Interviewer: The target is a PAAR domain-containing protein from an unclassified Paenibacillus: MAGIATHGSASAPVTKRNYVSYDVYSYDDFYGWNYSYSGYSDARITSSGVNANSTVYINGRSIATVDNPLSENWVATSIPSNNSYTEYRNINPNRSGTGQGRVTTGSSNVFSNHKAVAKIGSQVTTCLGELTTITTGSSNVFTS

The starting minibinder is: MKFPHAIYIEDPEKRNAVKKLLHENDMRIVDRGKKLYVTDEQKDFLVKNGFELEEIPEPPIEQ

Folding the sequences together gives this model.
Amino acid sequence: MAGIATHGSASAPVTKRNYVSYDVYSYDDFYGWNYSYSGYSDARITSSGVNANSTVYINGRSIATVDNPLSENWVATSIPSNNSYTEYRNINPNRSGTGQGRVTTGSSNVFSNHKAVAKIGSQVTTCLGELTTITTGSSNVFTS
Amino acid sequence: MKFPHAIYIEDPEKRNAVKKLLHENDMRIVDRGKKLYVTDEQKDFLVKNGFELEEIPEPPIEQ
């Protein structure tokens, strides 16, 4: 039994390993800027919470279901800022980005508009394909 | 700035790991292929971070 998730329910941050690639350029007094090596950074994915718009409410908030989206952002965690002697170039796809996650699992036995009701522990599939879970919900309304 | 230590690194994977560590810590790189020239501070930093270094006798590089 877990608390029912609602609009604004949080999801746990999650990391996609080696998602961002980059090249490093180094300045040499004799040769100028030249290629040094290529590397990867993890991307840390966070959300602003579940966006739910159901007509059923718990404690003044719409209940969440499977397929409800989450607005997400991700940031590369290990690409330093450029400086006088080092530049990070050809960063693919970017130093940061946005996307939508989606609630992908819910209650085994409670449905709203033909979709399983989401709960604490429901799976979220992030915009980068990593899996995480809903971490907040009702303290007084529960489902299995 | 003087780079008195020529560090020889044959393995390209190790070479890239050393460069990555130095760049990530805002340390200037003097790269001459399989020879990486480092300062006293950089040498100590690499050893402190677990690298075994093969130093070869070369003239210092100044930049």

Designer: All structures and outcomes here are computed predictions, not measurements.

Interviewer: The first round mutates the binder's helix residue Lys20 to Ile and loop residue Arg28 to Leu. Lys20 rests against target Tyr37, while Arg28 touches target Tyr85 and forms a salt bridge with Asp29. What happens?

Designer: The variant ranks far worse and has no reliable placement. Losing two positive charges, one paired with an acid, may be responsible.

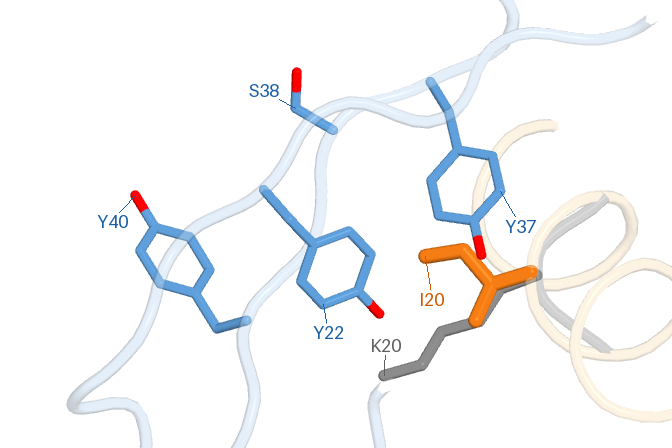
Lys20 to Ile near target Tyr22 and Tyr37, with the old side chain gray, the new orange and target residues blue. In every panel, a dashed line is a polar contact in that particular model; the text counts only contacts that most of the models share.

Interviewer: What about Asp26 to Gly and Ile29 to Gln, both in the loop? Asp26 hydrogen-bonds to target Asn83, and Ile29 grazes target Ser26.

Designer: Predicted binding is essentially unchanged, so the starting design remains the baseline. Neither new residue holds a steady contact, suggesting the Asn83 bond is dispensable.

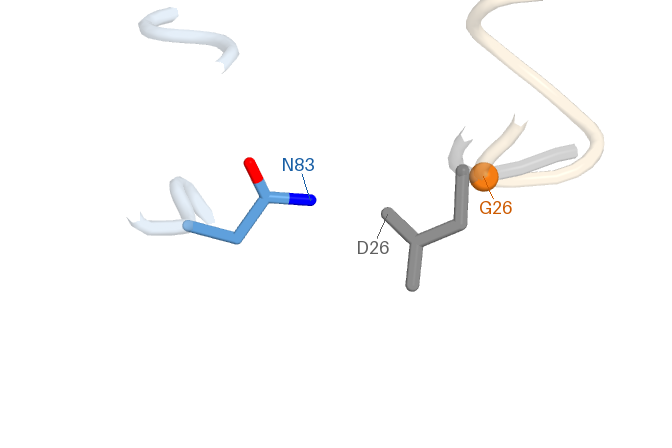
Asp26 to Gly, with target Asn83.

Interviewer: And Asn16 to Lys with His23 to Tyr, on the helix? Asn16 brushes target Tyr37. His23 lies against target Val24, Tyr37 and Thr86, hydrogen-bonding to Ser36 and Thr86.

Designer: Predicted binding is much weaker, and the arrangement is uncertain. Tyrosine may be too large for histidine's niche, though Lys16 could contribute.

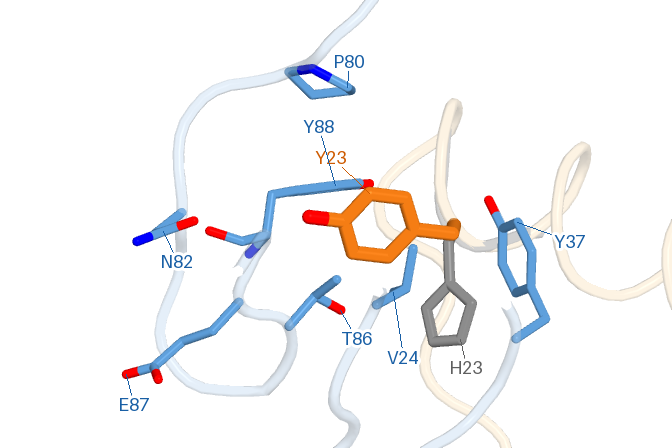
His23 to Tyr, with target Val24, Tyr37 and Thr86.

Interviewer: Take Lys19 to Arg and Val30 to Ile. From the helix, Lys19 bonds to target Ser36's backbone and touches Tyr37. Val30, on a strand, skims target Asp28.

Designer: That ranks far lower, with no dependable complex. Arginine's broad tip may fit the backbone site less well than lysine's compact amine.

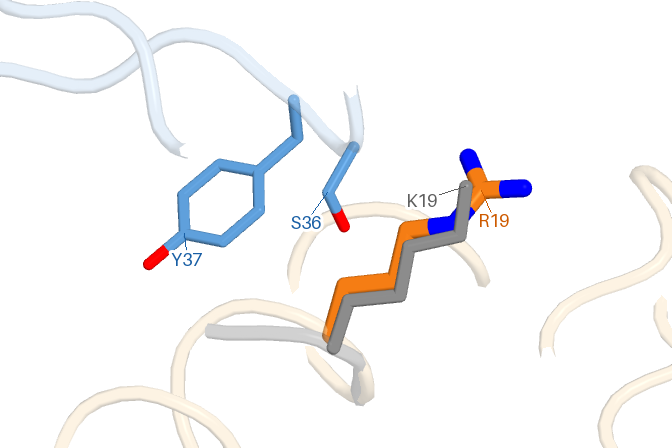
Lys19 to Arg, with target Ser36 and Tyr37.

Interviewer: How about Lys20 to Val and Glu24 to Asp? Lys20 leans on target Tyr37, while Glu24, a helical turn away, lightly touches target Tyr22, Ser78, Pro80 and Tyr88.

Designer: It is far inferior by the score, and its contacts are unresolved. Both side chains shorten, so lost reach is plausible.

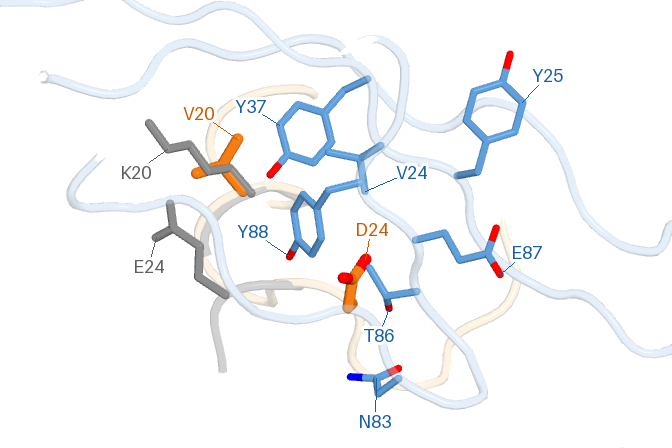
Lys20 to Val and Glu24 to Asp, with target Tyr37 and Tyr88.

Interviewer: This round pairs Val30 to Ile with Asp31 to Asn on the strand. Val30 just reaches target Asp28, and Asp31 has no regular partner.

Designer: Predicted binding is stronger, and this becomes the baseline. Asn31 hydrogen-bonds to target Ser26 and Ser36, while Ile30 still only grazes Asp28. A neutral amide may suit this spot near target acids better than a carboxylate, though neither mutation is isolated. The gain comes despite binder Arg28 losing its salt bridge and His23 shifting its packing from target Thr86 to Ser36.

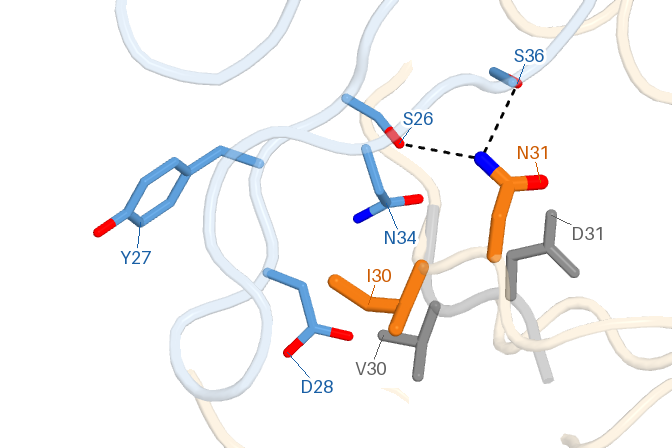
Val30 to Ile and Asp31 to Asn, with target Ser26, Asp28 and Ser36.

Interviewer: From there, Lys20 to Thr and His23 to Asn? Lys20 meets target Tyr37. His23 nestles against target Val24, Ser36 and Tyr37, bonding to Ser36 and, through its own backbone, Tyr88.

Designer: The pair ranks much worse and cannot be placed confidently. These smaller polar residues can hydrogen-bond, but probably cover Tyr37 poorly.

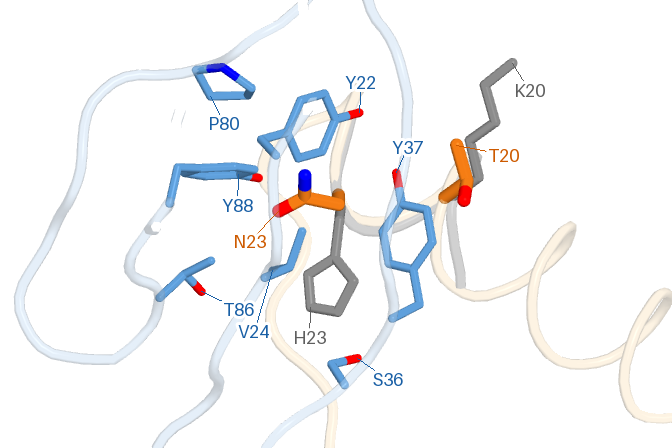
Lys20 to Thr and His23 to Asn, with target Val24, Ser36 and Tyr37.

Interviewer: What of Lys20 to Asp and Asn31 to Thr, which replace a contact with target Tyr37 and the residue bonding both target serines?

Designer: Predicted binding is sharply reduced, with no trustworthy pose. Aspartate reverses lysine's charge, and threonine lacks asparagine's reach. Either could matter.

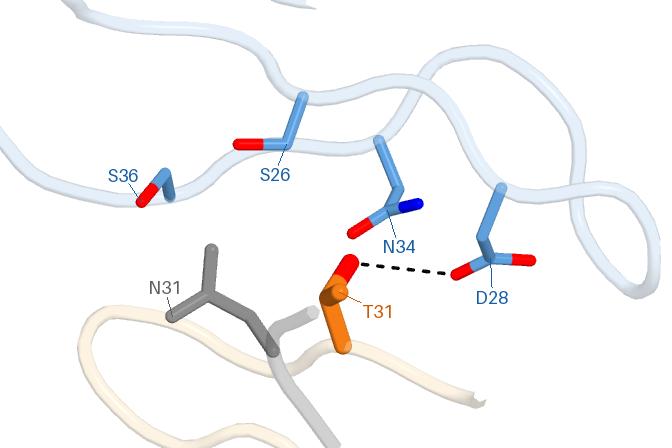
Asn31 to Thr, with target Ser26 and Ser36.

Interviewer: Consider Lys20 to His and Gln63 to Glu. Lys20 touches target Tyr37. Gln63, ending the binder, hydrogen-bonds to target Asp28 and the backbone of Asp29.

Designer: This ranks far below the baseline, and no clear placement emerges. A negative charge beside two aspartates likely brings repulsion, although His20 may also hurt.

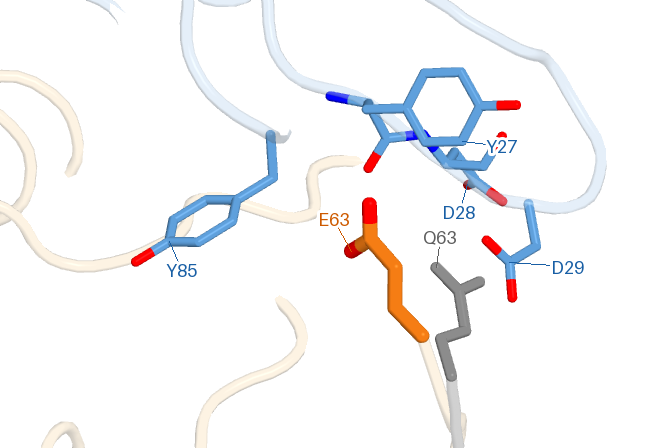
Gln63 to Glu, with target Asp28 and Asp29.

Interviewer: And Lys19 to Thr with Lys20 to Met? Both lysines lie against target Tyr37, and Lys19 bonds to target Ser36's backbone.

Designer: By the score it is much inferior. The binder shifts: Thr19 bonds to target Tyr37, Met20 meets target Pro80, and His23 leaves target Val24 and Ser36 for Pro80 and Ser81. The lysines may help keep the helix in register.

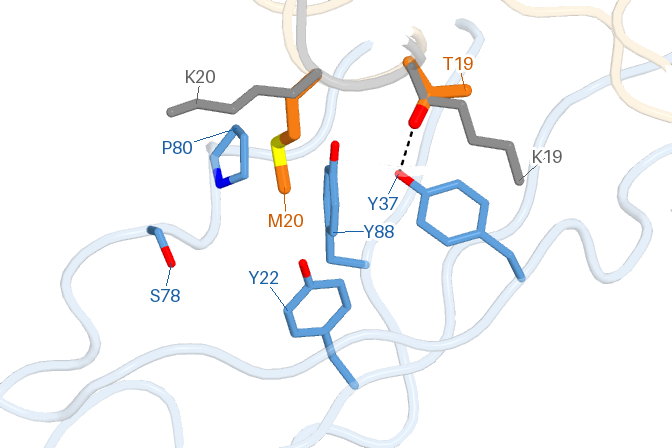
Lys19 to Thr and Lys20 to Met, with target Tyr37 and Pro80.

Interviewer: How do His23 to Tyr and Glu24 to His fare? His23 occupies the target's Val24, Ser36 and Tyr37 patch, while Glu24 skirts target Tyr22, Ser78 and their surroundings.

Designer: They rank far worse, leaving the interface undefined. Both variants carrying Tyr23 fall, which fits crowding without proving it.

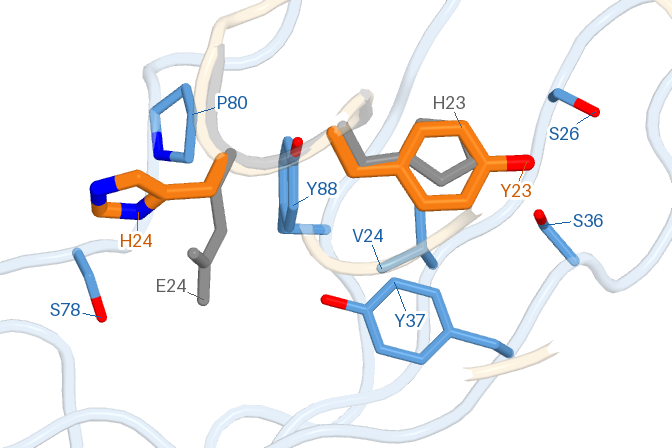
His23 to Tyr and Glu24 to His, with target Val24, Tyr37 and Ser78.

Interviewer: Now Lys20 to Arg and Arg28 to Glu, whose current side chains rest on target Tyr37 and Tyr85, respectively?

Designer: Predicted binding is far weaker, without a credible pose. Glu28 may be repelled by target Asp29, the arginine's former partner.

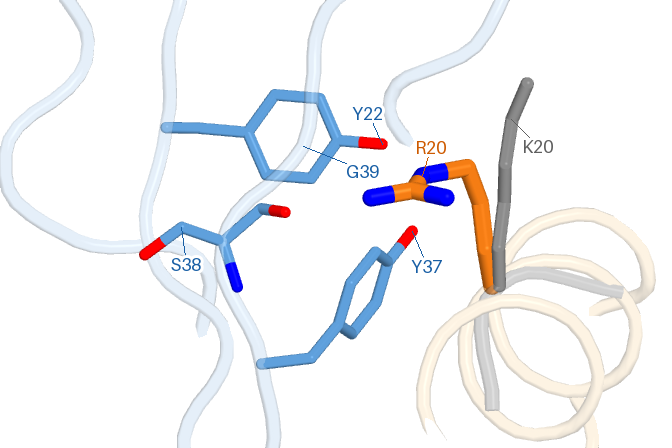
Lys20 to Arg, with target Tyr22 and Tyr37.

Interviewer: What about Glu24 to Gln and Asp26 to Gln? Glu24 makes glancing contacts around target Tyr22 and Ser78. Asp26 touches target Pro80 and bonds to Asn83.

Designer: This ranks higher, and both mutations join the baseline. Gln24 hydrogen-bonds to target Tyr22 and the backbone of Ser78, while Gln26 merely brushes Pro80. Unlike glutamate, glutamine can donate hydrogen bonds, which may help, though the two effects aren't separated. Elsewhere, binder Ile30 settles against target Asp28, and binder Asn31 loses its bond to target Ser36.

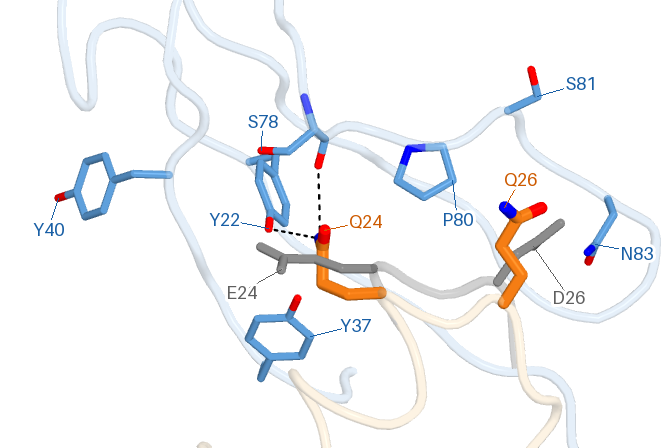
Glu24 to Gln and Asp26 to Gln, with target Tyr22, Ser78 and Pro80.

Interviewer: Then Gln26 to Asp and Lys34 to Leu, both in loops? Gln26 grazes target Pro80, and Lys34 has no lasting contact.

Designer: Predicted binding is greatly reduced. Neither replacement engages the target steadily, yet binder His23 and Gln24 lose their bonds to target Ser36 and Tyr22. Earlier baselines tolerate Asp26, casting suspicion on Leu34, but direct contacts don't explain the drop.

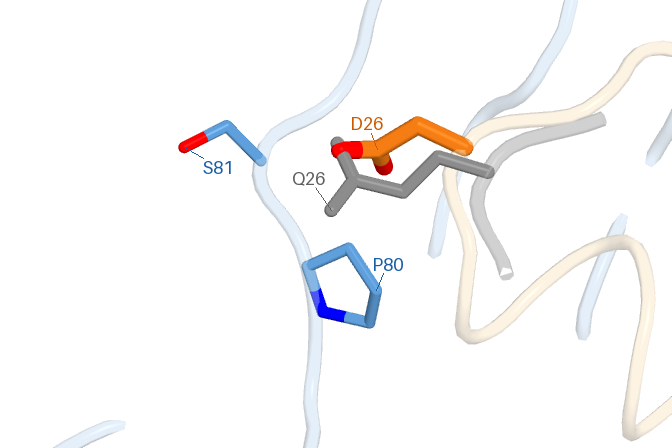
Gln26 to Asp, with target Pro80 and Ser81.

Interviewer: What follows from Lys19 to Gln and His23 to Met? Both existing residues bond to target Ser36 and press against Tyr37.

Designer: The design ranks much lower and finds no convincing position. Methionine cannot replace histidine's side-chain hydrogen bonding, and glutamine lacks lysine's charge, so both links to Ser36 may suffer.

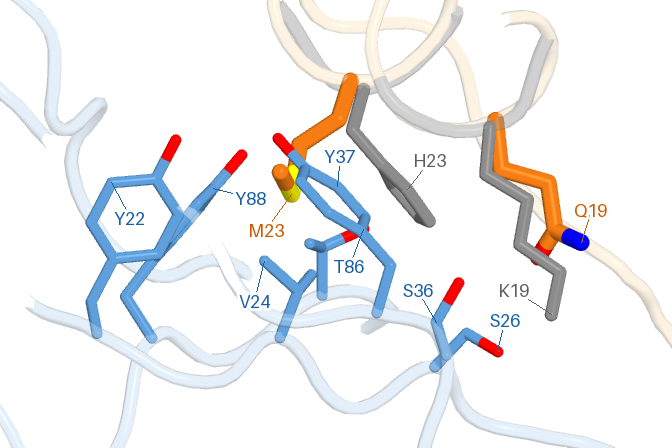
Lys19 to Gln and His23 to Met, with target Val24, Ser36 and Tyr37.

Interviewer: And Lys20 to Arg with Gln63 to Lys? Lys20 contacts target Tyr37, and Gln63 bonds to target Asp28 and Asp29.

Designer: It ranks far worse. Arg20 keeps the Tyr37 contact, but Lys63 has no stable partner, and binder Ile30 loses its packing with Asp28. That suggests glutamine's hydrogen-bond geometry matters more here than an opposite charge.

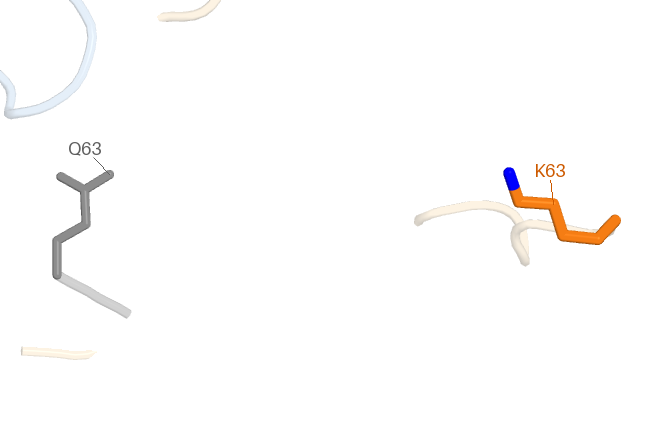
Close-up of Gln63 to Lys.

Interviewer: Which design is best overall?

Designer: The one carrying Glu24 to Gln, Asp26 to Gln, Val30 to Ile and Asp31 to Asn. It ranks far better than the start, with a confidently predicted interface: MKFPHAIYIEDPEKRNAVKKLLHQNQMRIINRGKKLYVTDEQKDFLVKNGFELEEIPEPPIEQ

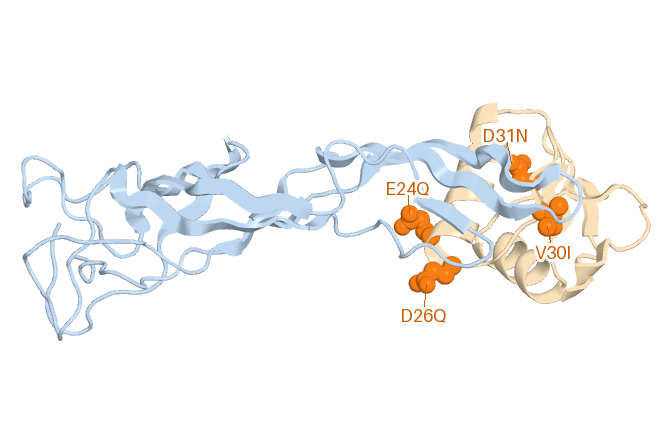
The final complex, with the target pale blue, the binder pale orange and mutated side chains as orange spheres.

Interviewer: What does this target want from a binder?

Designer: The predictions favor a helix presenting long lysines at 19 and 20 and a compact, hydrogen-bonding histidine at 23 to the target's Val24, Ser36 and Tyr37 patch. They also favor neutral amides: Gln24 by target Tyr22 and Ser78, Asn31 by target Ser36, and Gln63 by target Asp28 and Asp29. Binder Ile30 packs against target Asp28, the unvaried Arg32 forms a salt bridge with that same acid, and Arg28 covers target Tyr85.

They disfavor acids at binder positions 28 and 63, lysine at 63, and every replacement tried at 19, 20 and 23. Because the mutations come in pairs, each single-position preference remains an inference.